User: The target is an acyl carrier protein from Alphaproteobacteria, and the binder is a nanobody.

Target sequence: MSCNCIIEFNAAAYIRDRLCATVKHCLGIRVSEVKLGHRLIEDLHCDSIDHVEIAMAIEDRFGIAITDDEAARCSTVADYADLIGDKLKAAFPAAGGAQCAAS

Starting nanobody: QVQLQESGGGLVQAGGSLRLSCAASGSGFRILAMGWYRQAPGKEREFVAGINSGDLTLYADSVKGRFTISRDNDTVYLQMNSLKPEDTAVYYCAAYVADIETKINPGHYWGQGTQVTVSS

Modelled complex:
């Protein structure tokens, strides 16, 4: 399974599906669905405890580290998707040319 | 601090197989990802395969379908099948780690490399 130059395309769908499922799992029956456009407080009704749980679940699910400051800047599910993408790219720098590391 | 110990390189005929291993040791860190890079003489180091703690796997197009990355705790493996002379290189293990308490500024650590030579 190659993820070089096509990682952004496949990674976007991979991230979206796993992220929305992760947030849905954390909130359970309190929400019917989770979408990228949902706001954590206004749409999903997350309190501070919910947000900590969500951030930790994302760290575990995606194999990344999220600081408190980074989590505080995420207002929507899409904000987390962007953060996850940045963290995954940082974990696997491409060497030797234009592959995925050519920012 | 993190120390990486690679093993499993060697000489093999084209079409053959090798399995590389890389064990990470040390304390005070969480390994977020591990992977393999390679460098052939006269070429830049290139990504081969990676796996993270969430079990996301990534492969360079040149090795897709022939190489398989896996992990067991803090040890990563690269099963290399259907080897070609073009796969000849020094293979480097890399680990992407975060300080277990701070999580700030994760960094990469590199092994010393193991030679893989594929003869035709």
């Amino acid at each position: 399974m190659s993820c070089n130059c096509i990682i952004e395309f496949n990674a976007a769908a991979y991230i979206r599906d796993r992220l929305c499922a992760t947030v849905k799992h954390c909130l359970g029956i309190r929400v019917s669905e989770v979408k990228l456009g949902h706001r954590l407080i206004e749409d999903l009704h997350c309190d501070s405890i919910d947000h900590v749980e969500i951030a930790m679940a994302i760290e575990d699910r995606f194999g990344i580290a999220i600081t408190d400051d980074e989590a505080a800047r995420c207002s929507t599910v899409a904000d987390y998707a962007d953060l996850i993408g940045d963290k995954l790219k940082a974990a696997f720098p491409a060497a030797g040319g234009a592959q995925c590391a050519a920012s | 601090q993190v120390q990486l110990q690679e093993s499993g390189g060697g000489l093999v005929q084209a079409g053959g197989s090798l399995r590389l291993s890389c064990a990470a040791s040390g304390s005070g860190f969480r390994i977020l990802a591990m992977g393999w890079y390679r460098q052939a003489p006269g070429k830049e180091r290139e990504f081969v395969a990676g796996i993270n703690s969430g079990d996301l796997t990534l492969y360079a197009d040149s090795v897709k379908g022939r190489f398989t990355i896996s992990r067991d705790n803090d040890t990563v493996y690269l099963q290399m099948n259907s080897l070609k002379p073009e796969d000849t290189a020094v293979y480097y293990c890399a680990a992407y780690v975060a300080d277990i308490e701070t999580k700030i500024n994760p960094g990469h650590y590199w092994g010393q490399g193991t030679q893989v030579t594929v003869s035709s």

How does the starting design sit on the target?

Expert: The binder's A33, F47, N52 and L58 gather around target F92, while its Y37, Y96 and H108 hold the adjoining target residues A90, A91 and P93. Binder L32 lies against target I64 and A65, and binder R30 and K103 form salt bridges with target D60 and E59, respectively. Numbering is sequential along each chain and follows no antibody scheme.

All structures here are computer models, and binding effects are predicted from them, not measured. Each mutant is made from, and compared with, the best design so far, called the incumbent.

User: What does L56F do in the binder's CDR2?

Expert: It is predicted to be harmless but brings no gain, so the starting design stays. Leucine touches target Y14 and L88, whereas phenylalanine keeps only Y14, and binder N52 slips off target F92. These losses appear to cost little.

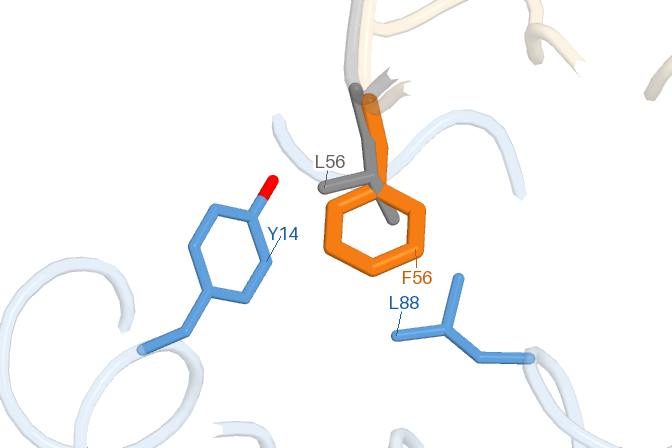
L56F beside target Y14 and L88, with the old side chain in gray, the new one in orange and target residues in blue. In every panel, a dashed line is a polar contact in that particular model; the text follows the consensus of the predictions, so the two can differ.

User: What about A33F in CDR1?

Expert: Predicted affinity is lower, so alanine stays. The ring adds target A91 to the existing F92 contact, but the binder shifts. Its R30 and K103 gain contacts, while its N52 loses target F92 and its L58 loses target I7. There is probably too little room for a ring in the original pose.

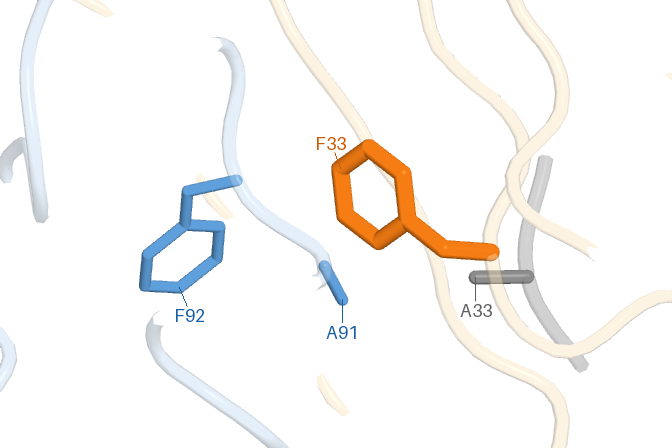
A33F with target A91 and F92.

User: How does K103D in CDR3 fare?

Expert: It is predicted to destabilize the complex and is dropped. Lysine pairs with target E59 and rests against A65, while aspartate only grazes target A65 and T67. The likely cost is trading a salt bridge for a negative charge near a glutamate.

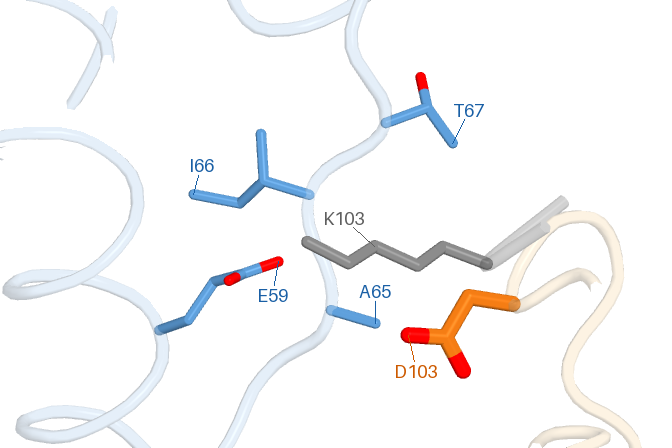
K103D with target E59, A65, I66 and T67.

User: And Y59K/P106G, in CDR2 and CDR3?

Expert: The pair is predicted to be helpful, and this mutant becomes the incumbent. Y59 has no lasting target contact, but K59 forms a backbone-to-backbone hydrogen bond with target Q99. Neither residue at binder position 106 steadily touches the target. Meanwhile, binder L58 loses target I7, and binder K103 loses target A65. Because the mutations come together, neither can take the credit alone.

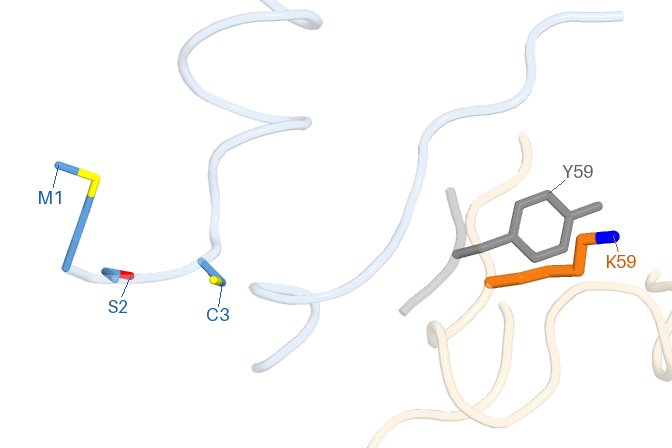
Y59K with target M1, S2 and C3.

User: What if that lysine changes again, with K59F?

Expert: Predicted affinity is about the same, and K59 stays. Phenylalanine keeps the bond to target Q99 and adds contact with target A101. A bond between backbones needs no side-chain atoms, which may explain the tolerance.

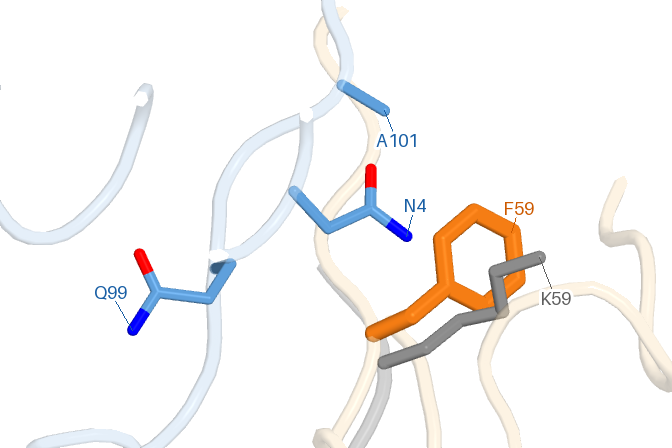
K59F with target N4, Q99 and A101.

User: What happens with N52T in CDR2?

Expert: It is expected to enhance affinity and is carried forward. Like asparagine, threonine hydrogen-bonds to the backbone of target F62 and touches F92, but it also fits against target G63. Nearby, the backbone of binder G54 gains a hydrogen bond to target R18. The compact, branched side chain may seat the loop more snugly.

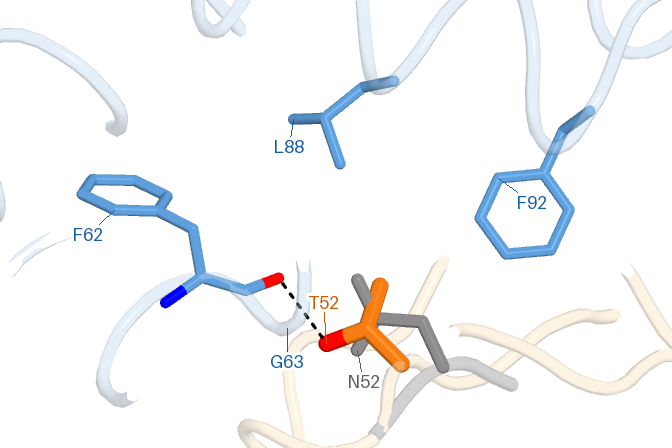
N52T with target F62, G63, L88 and F92.

User: And T52A at the same position?

Expert: This is predicted to be very damaging, so threonine remains. Alanine still touches target F92 but loses the F62 hydrogen bond and the G63 contact. The bond from binder G54 to target R18 also goes, suggesting that threonine's hydroxyl helps anchor the loop.

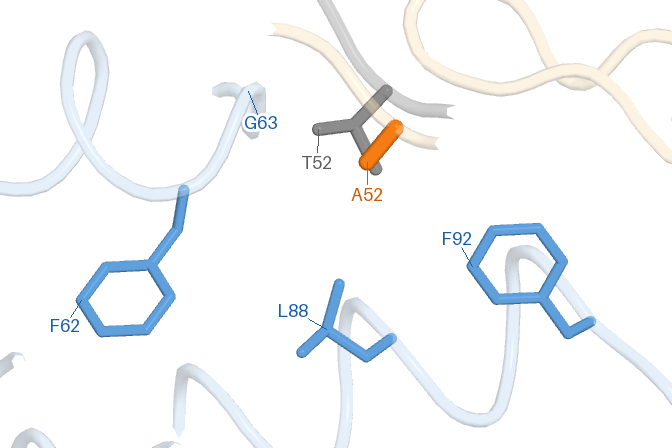
T52A with target F62, G63, L88 and F92.

User: What does Y96L do in CDR3?

Expert: It is expected to reduce affinity and is not kept. Tyrosine covers target A90 and A91, whereas leucine reaches only A91. A broad ring probably suits the shallow surface of these helical alanines better.

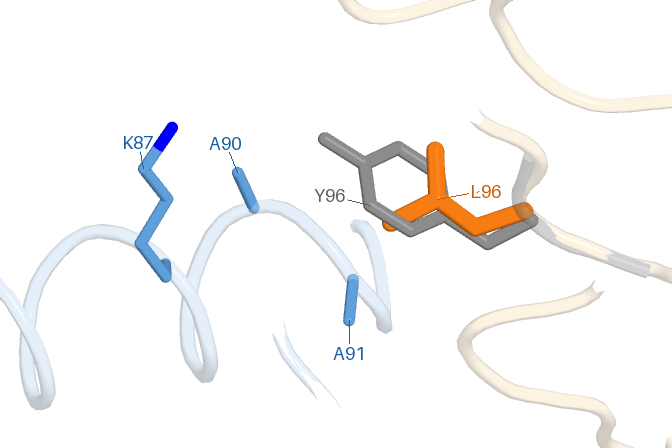
Y96L with target K87, A90 and A91.

User: How about L58Y in CDR2?

Expert: It is predicted to be tolerated, without displacing the incumbent. Leucine touches target F92 and C100. Tyrosine keeps F92 and exchanges C100 for target I7, while binder L56 gains contact with target R18. The changes seem to balance out.

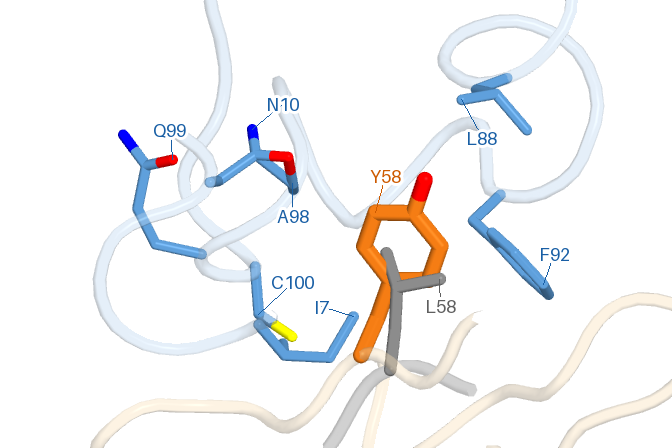
L58Y with nearby target residues, including I7, L88, F92 and C100.

User: What comes of G54L in CDR2?

Expert: Predicted affinity is far lower, and glycine stays. Its backbone bonds to target R18, but the leucine mutant cannot be placed reliably, so its contacts are unknown. The loop may need glycine's small size or the unusual backbone angles it allows.

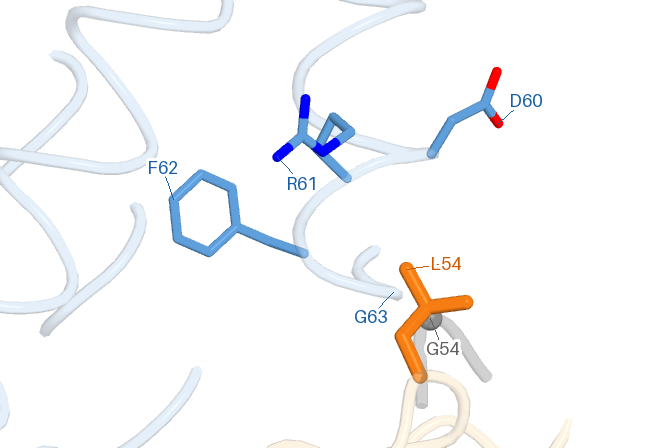
G54L with target D60, R61, F62 and G63.

User: And T52L?

Expert: It is predicted to destabilize the complex greatly and is discarded. Leucine lies against target L88 and F92 but gives up the F62 hydrogen bond and G63 contact, and binder G54 loses target R18. Added hydrophobic contact apparently cannot replace the polar anchor.

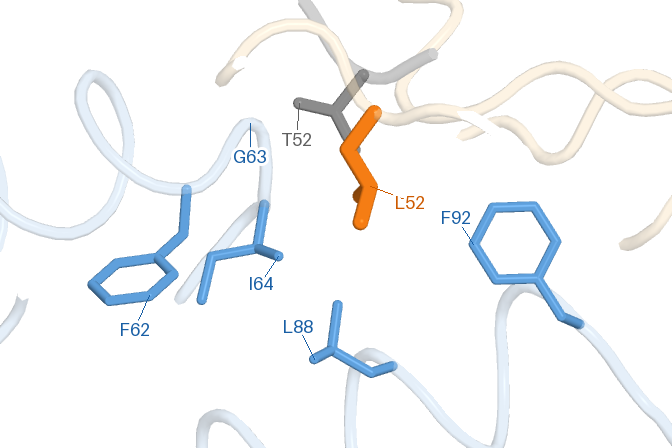
T52L with target F62, G63, I64, L88 and F92.

User: What does L58F do?

Expert: It is predicted to be advantageous and joins the incumbent. Phenylalanine leaves target C100 and spans target I7, L88 and F92, while binder L56 gains target R18. Tyrosine also brings the I7 and R18 contacts, so the difference may lie in reaching L88, or in having no hydroxyl to accommodate in a hydrophobic patch.

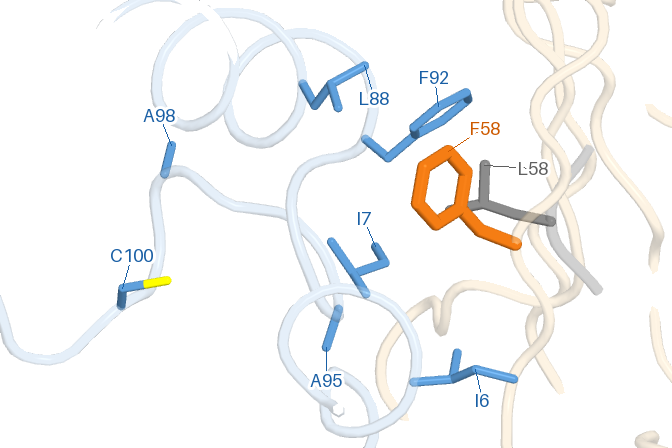
L58F with nearby target residues, including I7, L88, F92 and C100.

User: How does T52H compare?

Expert: It is expected to reduce affinity sharply, so T52 stays. Histidine touches target L88 and F92 and hydrogen-bonds to the backbone of G63 instead of F62. Binder G54 and L56 both lose target R18. The bond's partner and the side chain's size thus seem to matter more than polarity alone.

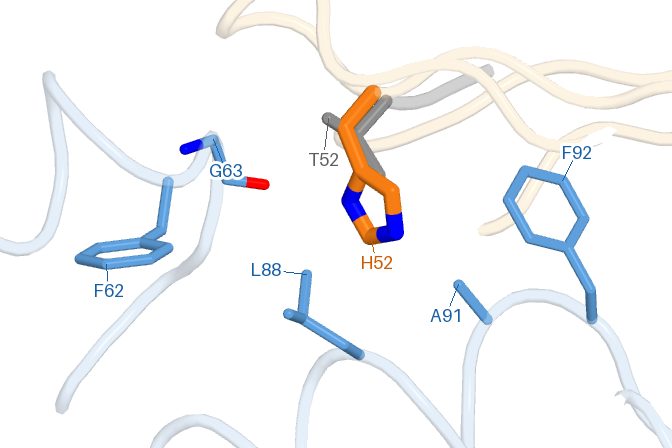
T52H with target F62, G63, L88, A91 and F92.

User: What about S53G, next door?

Expert: This mutation is predicted to be harmful and is left out. Serine and glycine both merely brush target G63, so the contacts do not explain the result.

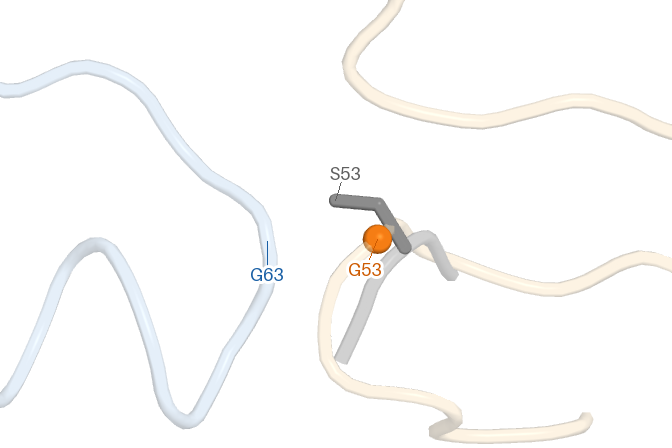
S53G with target G63.

User: And L32F/I51T, in CDR1 and CDR2?

Expert: Together they are predicted to be highly damaging, and the incumbent stands. Binder F32 keeps leucine's contacts with target I64 and A65 and adds G63, while binder position 51 only skims target F92 either way. These contacts offer no clear explanation, and either mutation or both could be responsible.

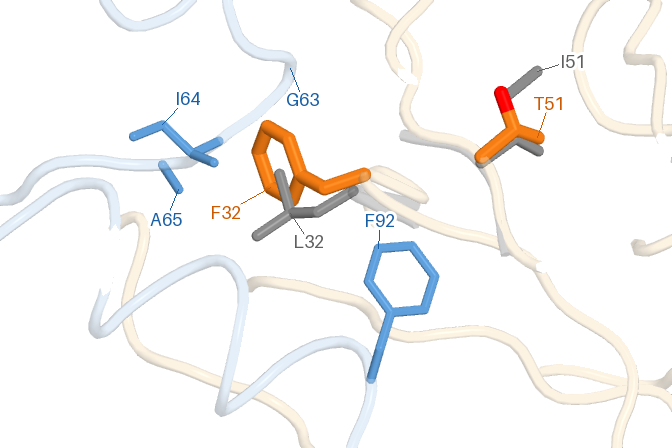
L32F/I51T with target G63, I64, A65 and F92.

User: What happens with G54M/H108I, in CDR2 and CDR3?

Expert: Predicted affinity is much lower, so neither is kept. In the incumbent, G54 bonds to target R18, and H108 bonds to the backbone of target A90 and A91 while touching A91 and P93. No trustworthy pose emerges for the mutant. Methionine may disturb the loop as leucine seems to, and isoleucine's side chain cannot hydrogen-bond, but their effects cannot be separated.

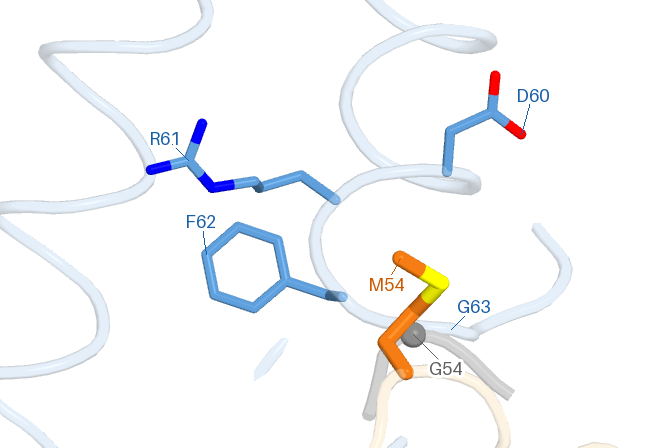
G54M with target D60, R61, F62 and G63.

User: Which design comes out best overall?

Expert: It is the one carrying N52T/L58F/Y59K/P106G. Its predicted affinity is far higher than the starting design's, and its interface is modelled with confidence.

Final sequence: QVQLQESGGGLVQAGGSLRLSCAASGSGFRILAMGWYRQAPGKEREFVAGITSGDLTFKADSVKGRFTISRDNDTVYLQMNSLKPEDTAVYYCAAYVADIETKINGGHYWGQGTQVTVSS

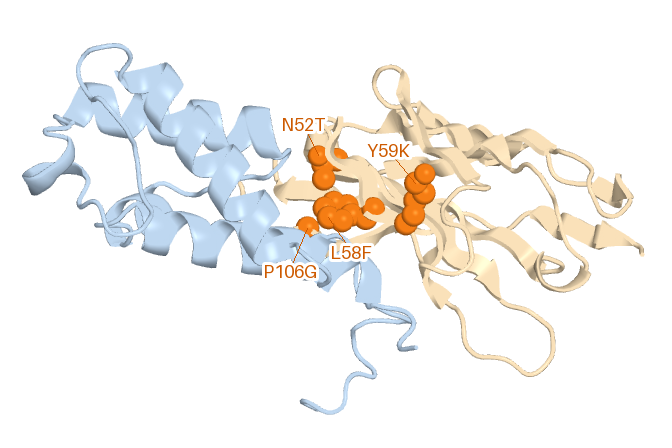
The whole final complex, with the target in pale blue, the binder in pale orange and side chains that differ from the start as orange spheres.

User: What does this target want from a binder?

Expert: The predictions favor hydrophobic packing around target F92, edged by hydrogen bonds to the target's backbone. Binder A33, F47, T52 and F58 surround F92, with a small side chain preferred at 33 and phenylalanine at 58 extending to target I7 and L88. Binder position 52 does best with a compact polar residue that bonds to target F62, accompanied by S53 and by G54, whose backbone meets target R18.

In CDR3, the models favor aromatic Y96 over target A90 and A91, and positive K103 opposite target E59. Binder L32 adds packing, and binder Y37 and H108 bond to the target's backbone, though none is tested alone. Y59K/P106G is favored as a pair, and binder positions 56 and 59 both tolerate phenylalanine.

On the binder, the predictions argue against bulk at 33 or 54, glycine at 53, leucine at 96, a negative charge at 103, the L32F/I51T pair, and replacements at 52 that give up the bond to target F62.